# Fitting a nanobody to DsrH

How does a protein grip a surface where greasy side chains, an acidic group and exposed backbone lie side by side? Every polar group it covers gives up water and needs something in return. That is the problem at this site on DsrH, a sulfur relay protein from Gammaproteobacteria.

Here is the target: MTLHTLNRAPSNAALLADCLRACSSGDTLLLIEDGAYCALAGQPIAWPIGVTVCALAADVAARGLDNRLASSIEQVDDAGFVQLCCEHARVISWY

And here is our starting nanobody: DVQLVESGGGLVQAGGSLRVSCAASGRDSVFNLMGWFRQAPGKEREFVAAITRVVGSTYYADSVKGRFTISRDSAKNTVYLQMNSLKPEDTAVYYCAAAYQHDKDLPYLEDFYDYWGQGTQVTVSS

A model of the two together, with the target as the first chain:
Amino acid sequence: MTLHTLNRAPSNAALLADCLRACSSGDTLLLIEDGAYCALAGQPIAWPIGVTVCALAADVAARGLDNRLASSIEQVDDAGFVQLCCEHARVISWY
Amino acid sequence: DVQLVESGGGLVQAGGSLRVSCAASGRDSVFNLMGWFRQAPGKEREFVAAITRVVGSTYYADSVKGRFTISRDSAKNTVYLQMNSLKPEDTAVYYCAAAYQHDKDLPYLEDFYDYWGQGTQVTVSS
């Protein structure tokens, strides 16, 4: 199991596409910083089957997105982020 | 070849406790949402509880809040339902259900779930 972090908005389509192609079933994708914009409701993003997509709560709040996220995406606080890092064998950062 | 296997059902007296478990196995058996439904004789199947894989968000039917606790063991790909303060109206077949996707508005709907176990009987005597 791999934890992926993505910090670029969906306008960076090439980085997003590379990230999604590297995800495997059982992986977690955590959207951080400007990556939180990928979590907005109505974004035409096909999340890979078997991948859990989360957004970092602090980055969502900092951007004013709290009530605008897709219903399929959960928010993780800073303690949860640390726990994800501990629970995954690898972390890959997409920036 | 996904399988959900429930265990731990049985007969218990009112006020007692019971723990049921559901183990998921097979190819692509990593689910973002797992939970429990129950069906009493002559009634429709109803939602009981669900838990998400990563964040561990929990959802409960109003009728079981404060009495039932759902938890998971990701290493064993297993979810548990600890049932305390059991009442005769909790008597039902308890079904494990799993969905590849999570949606915070939909965990209560049985049509949202992709796979179902065969069920385990829980009987609470008065």

Numbering runs sequentially along each chain, without an antibody scheme. Every structure and every change in binding is a computer prediction, not a measurement.

At the outset, the binder's CDR1 loop meets target G26, V51 and T52. CDR2 covers target T52, C54, E74 and L84, while CDR3 reaches target I49, S71 and E74. Mutations are always in the binder, which has a T52 of its own.

## Polar contacts across the loops

We begin with N32S, S57K and K104S. N32 hydrogen-bonds to target V51 and T52, S57 to target E74, and the K104 backbone to that of target S71. The modelled interface deteriorates. S32 loses the V51 bond and K57 hardly reaches E74, losses that probably outweigh a new contact between binder Y100 and target G50.

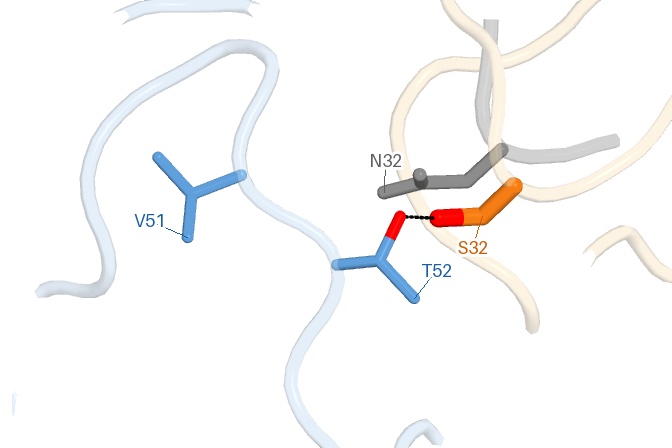
N32S beside target V51 and T52, with the old side chain gray, the new one orange and target residues blue. These views use one predicted model apiece and draw its polar contacts as dashes; only those that persist from model to model count as bonds in the text.

Next come D103F and D105I. D103 hydrogen-bonds to target S71, which D105 only grazes. The pair is predicted to diminish binding sharply, leaving no reliable pose. Greasy side chains may be poor partners for this polar loop.

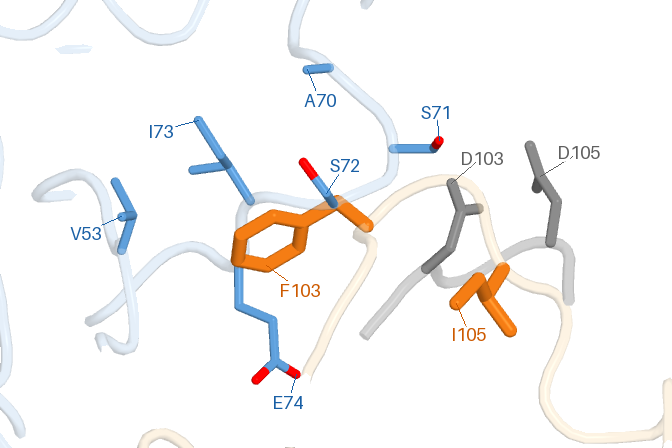
D103F and D105I laid onto the earlier pose, near target S71, S72 and E74.

Now consider T52E and V55F. Binder T52 hydrogen-bonds to target E74, and V55 rests against that same glutamate. The modelled interface deteriorates severely. No placement is trustworthy, so repulsion between carboxylates and crowding by the ring remain guesses.

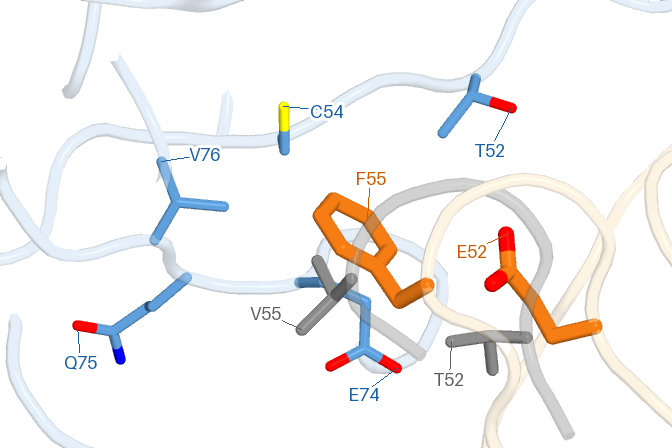
V55F and T52E near target C54, E74 and V76.

## The CDR2 tip and the target loop beside CDR3

V54D alone replaces a valine nestled against target T52, C54 and L84. Predicted binding falls steeply, and the complex has no convincing arrangement. A short, charged side chain probably pays heavily for shedding water on this largely nonpolar patch.

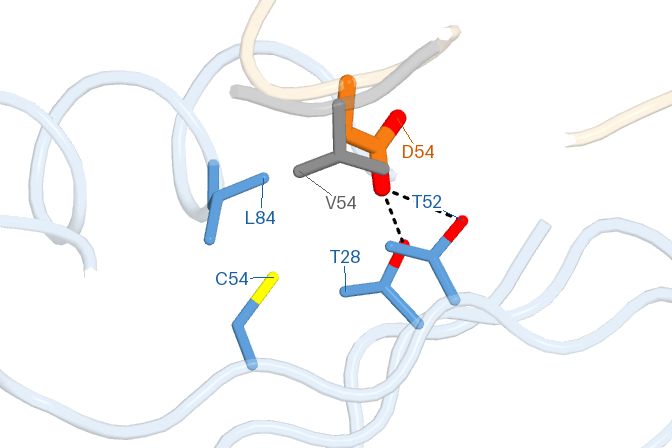
V54D among target T28, T52, C54 and L84.

Still working from the starting sequence, we take R53L and K104R. R53 hydrogen-bonds to target G26 and T52, while K104 lies along target S71. The modelled interface improves, making this the best design so far.

R104 bonds to the backbone of target L69, A70 and S71, a job that suits arginine's broad hydrogen-bonding head. The pose also shifts: L53 has no lasting partner, N32 loses its hydrogen bonds, V30 leaves target G26, and V55 gains target V76. Arginine is a plausible cause of the gain, but we cannot separate the mutations.

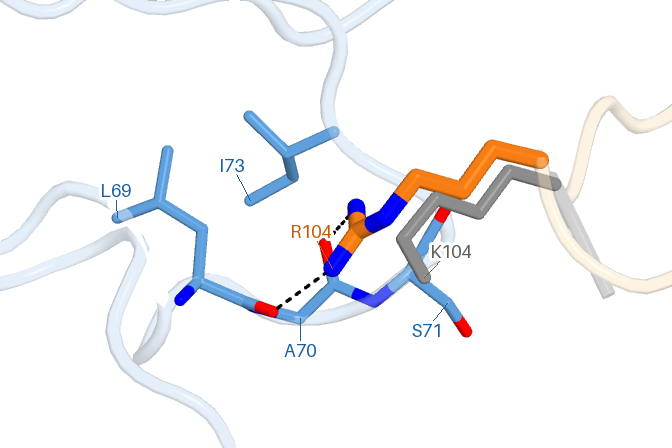
K104R beside target L69, A70, S71 and I73.

With both carried forward, V54K changes a valine that now leans only on target T52. Predicted binding holds about level, so valine stays. Lysine keeps that contact and bonds to target T28 and the G26 backbone; its length may let the charge escape to polar partners.

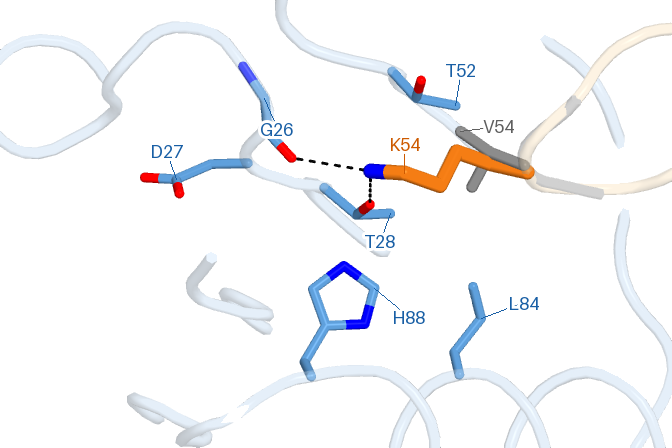
V54K near target G26, T28 and T52.

## Around target E74 and S71

The next variant combines V54H, S57K and D103N. V54 touches target T52, while S57 and D103 hydrogen-bond to target E74 and S71, respectively. These mutations are predicted to diminish binding greatly, and no dependable pose emerges. S57K has now appeared in two setbacks, which is suggestive, but never alone.

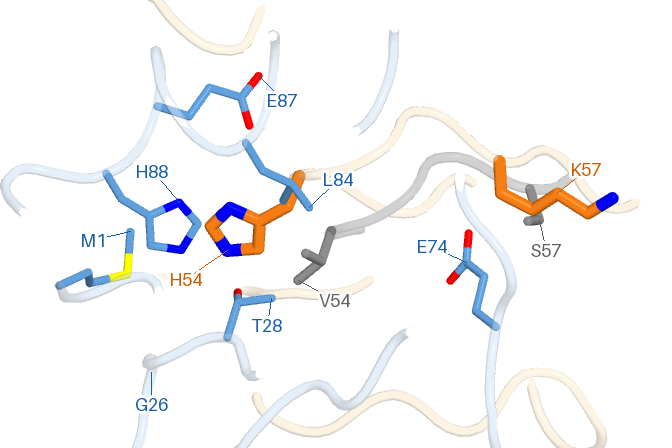
V54H and S57K near target T28, E74 and L84.

What about T52V with R104K? Binder T52 offers its hydroxyl to target E74, and R104 holds the target backbone from L69 to S71. The modelled interface deteriorates markedly. Valine still touches E74 but cannot bond to it, and lysine lets go of L69 and A70. New bonds, from K104 to target I73 and from binder Y59 and H102 to E74, apparently fail to compensate.

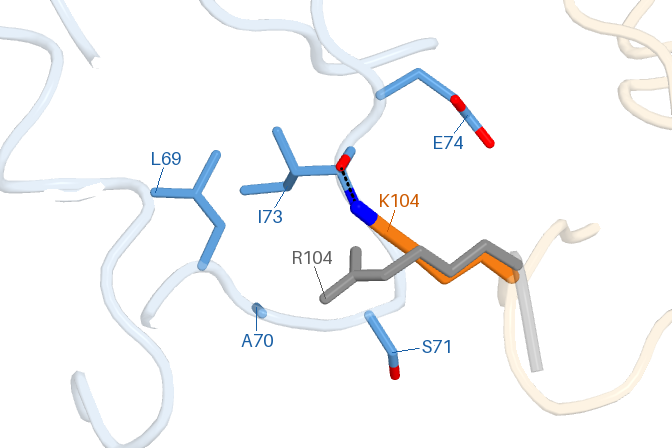
R104K beside target L69, A70, S71 and I73.

D105N and D111E lie at the margin: D105 brushes target S71, and D111 has no regular partner. The modelled interface is essentially unchanged, and neither is kept. The replacements stay just as peripheral, which probably explains it.

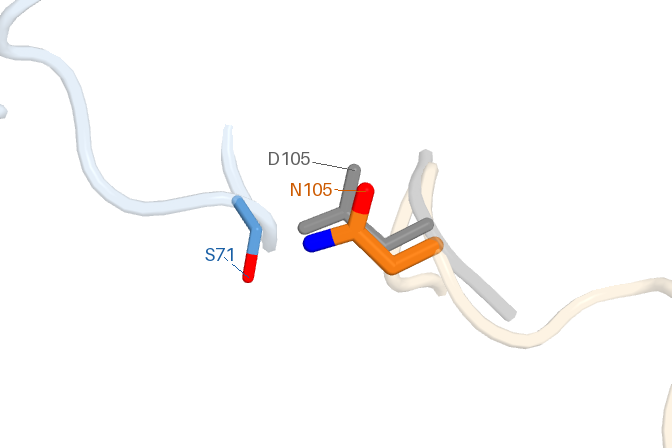
D105N next to target S71.

## CDR1 and the target's strand surface

N32V alters an asparagine that, since the pose shifted, only skims target T52 and E74. This is predicted to boost binding, and it joins the best design so far. V32 settles against target G50 and V51, while binder Y100 gains contact with target I49 and a backbone bond to G50. A compact nonpolar group seems to seat this edge better than an idle amide.

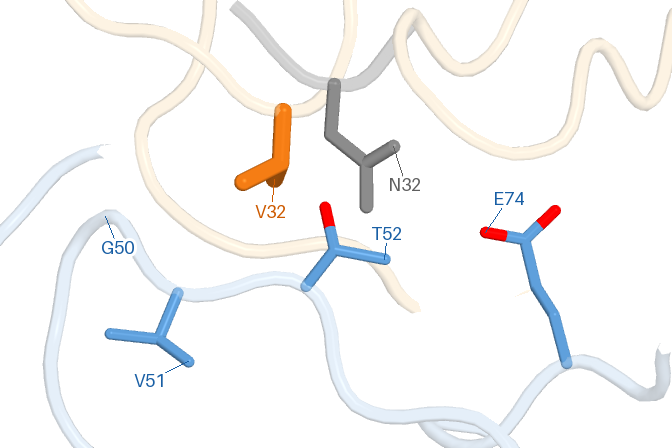
N32V near target G50, V51 and T52.

From there we try V32L, V55L and H102P. V32 sits on target G50 and V51, V55 on target C54, E74 and V76, and H102 also on E74. The modelled interface deteriorates. L55 trades V76 for target L84, L32 and P102 make only glancing contact, and Y100 loses what it just gained. Leucine may fit poorly at 32, or proline may distort CDR3.

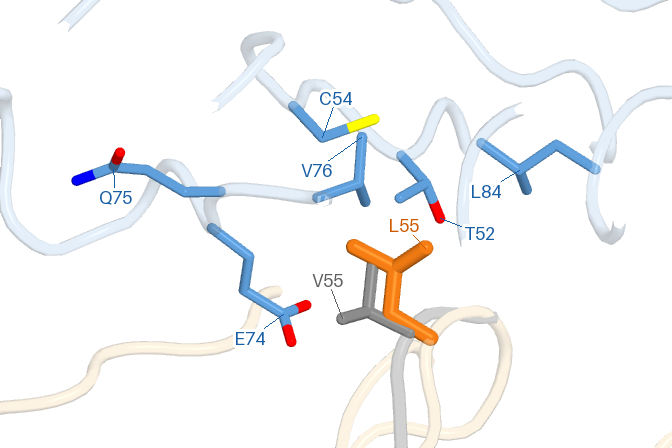
V55L among target C54, E74, V76 and L84.

Now take V54M, V55I and H102F. V54 touches only target T52, V55 covers target C54, E74 and V76, and H102 leans on E74. The modelled interface improves, and all three enter the best design so far.

M54 stretches across target M1, T52, L84 and H88. I55 meets target T52, E74, V76 and L84, and F102 lies over target S72 and E74. Broader nonpolar packing probably helps, although no single mutation can claim the credit.

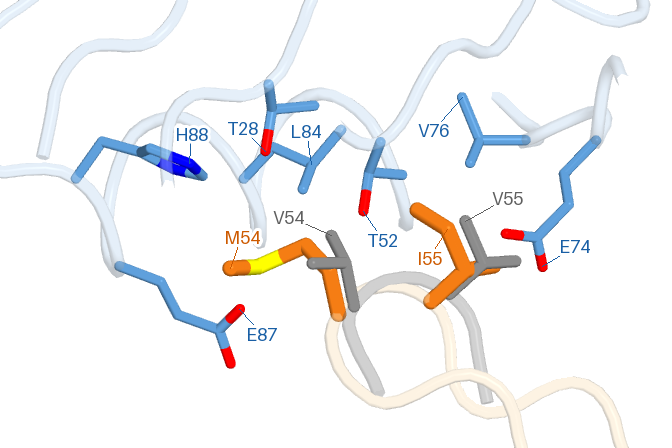
V55I and V54M near target T52, V76, L84 and H88.

## The hydrogen bonds of CDR2 and CDR3

T52V, D103S and R104K change residues bonded, respectively, to target E74, target S71, and the target backbone at L69, A70, S71 and now I73. Predicted binding drops a long way. S103 keeps its bond, K104 forms a salt bridge to E74, and binder Y59 bonds there too. Yet V52 and S57 make no bond to E74, lysine misses L69 and A70, and M54 and I55 leave target L84. A new charge pair seems a poor substitute for that network.

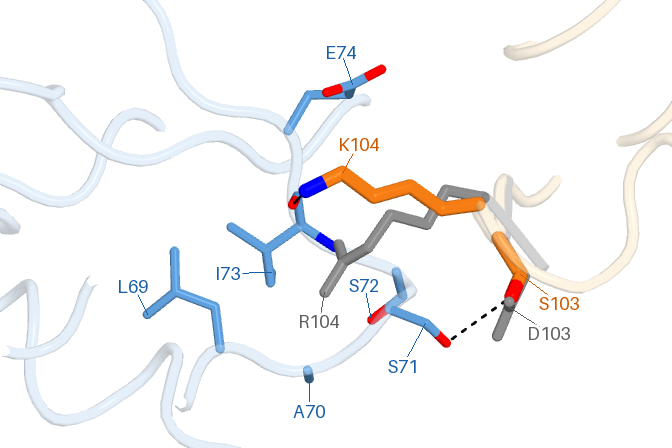
R104K and D103S beside target L69, A70, S71 and E74.

We move to T52H, F102T and D105Q. Binder T52 bonds to target E74, F102 covers target S72 and E74, and D105 grazes target S71. Here the modelled interface deteriorates badly. H52 touches E74 without bonding, T102 scarcely reaches, I55 loses target L84 and R104 loses target L69. Added contacts, including Q105 against S71, apparently cannot offset the disturbed fit.

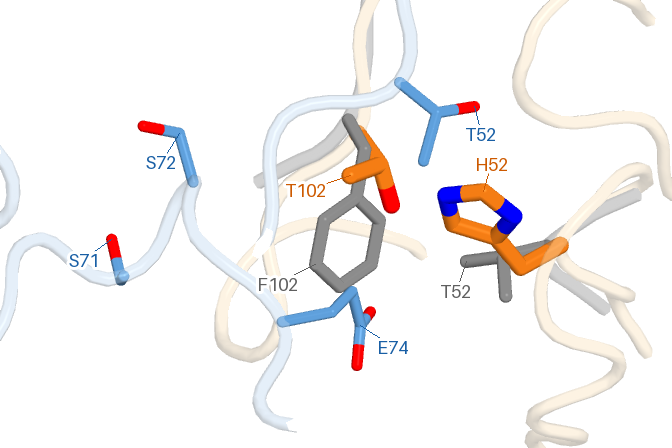
F102T and T52H near target T52, S72 and E74.

## The patches at target L84 and I49

Consider M54F with Y100L. M54 spans target M1, T52, L84 and H88, while Y100 touches target I49 and pairs with the G50 backbone. The result is a large predicted loss of binding. L100 preserves those contacts, but F54 misses L84 and H88. A rigid ring may not follow methionine's path, though losing tyrosine could also matter.

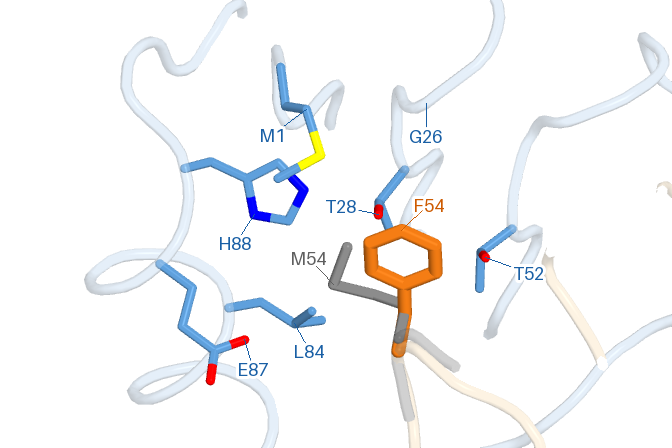
M54F among target M1, T52, L84 and H88.

M54V and F102P replace that same methionine and the ring over target S72 and E74. They are predicted to diminish binding drastically, with no credible pose. Valine served at 54 earlier, so proline's backbone constraint is a suspect, perhaps compounded by lost packing.

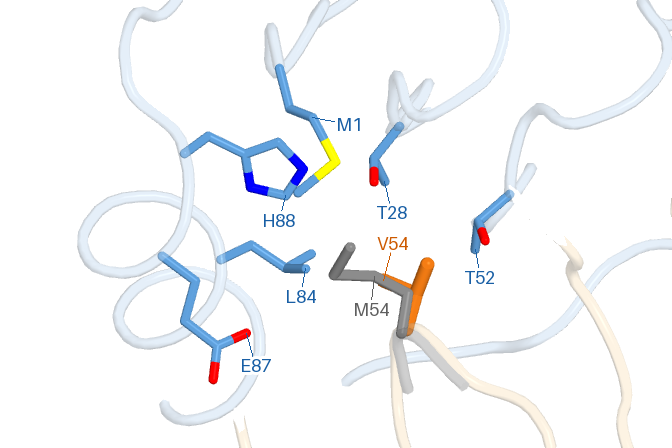
M54V laid onto the earlier pose, near target M1, T52, L84 and H88.

In M54E with D103S, we change the methionine on the target L84 patch and the aspartate bonded to target S71. The modelled interface deteriorates. S103 retains the bond, while E54 loses target M1 and H88 and sits near target E87, where like charges probably repel.

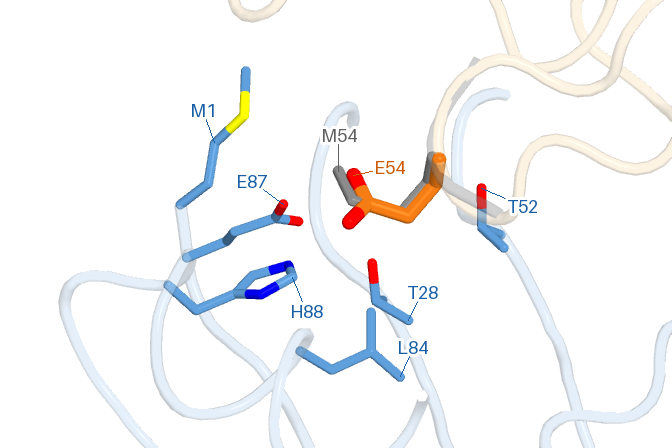
M54E near target T52, L84 and E87.

Q101N shortens a glutamine resting on target I49. Predicted binding hardly moves, and glutamine stays. Asparagine only brushes target I49 and G50, suggesting that this contact contributes little.

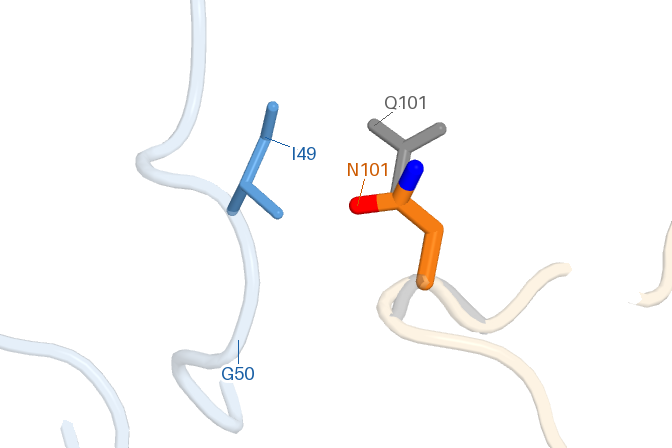
Q101N beside target I49 and G50.

## The whole interface

The best design overall carries N32V, R53L, V54M, V55I, H102F and K104R. Its pose is modelled with confidence, and its predicted binding is far better than at the start.

Here is its sequence: DVQLVESGGGLVQAGGSLRVSCAASGRDSVFVLMGWFRQAPGKEREFVAAITLMIGSTYYADSVKGRFTISRDSAKNTVYLQMNSLKPEDTAVYYCAAAYQFDRDLPYLEDFYDYWGQGTQVTVSS

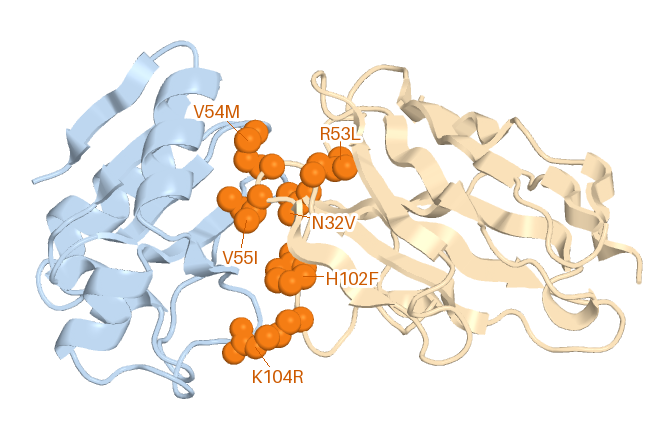
The final complex, with the target pale blue, the binder pale orange and side chains that differ from the start as orange spheres.

So what does DsrH want? The predictions favor small hydroxyl side chains at binder 52 and 57 to bond with target E74, and arginine at 104 to hold the target's loop backbone, beside a polar residue at 103 for target S71. Around these they favor fitted nonpolar packing: valine at 32, flexible methionine at 54, isoleucine at 55 and phenylalanine at 102. The Y100 backbone bond to target G50 and a salt bridge from framework K76 to target E87 complete the interface, while binder 101, 105 and 111 tolerate conservative changes.

Most of these preferences come from grouped mutations, so treat them as leads. The clearest predicted liability is an acid at binder 54. The predictions also caution against proline at 102, greasy residues at 103 and 105 together, and giving up the hydroxyls that face target E74.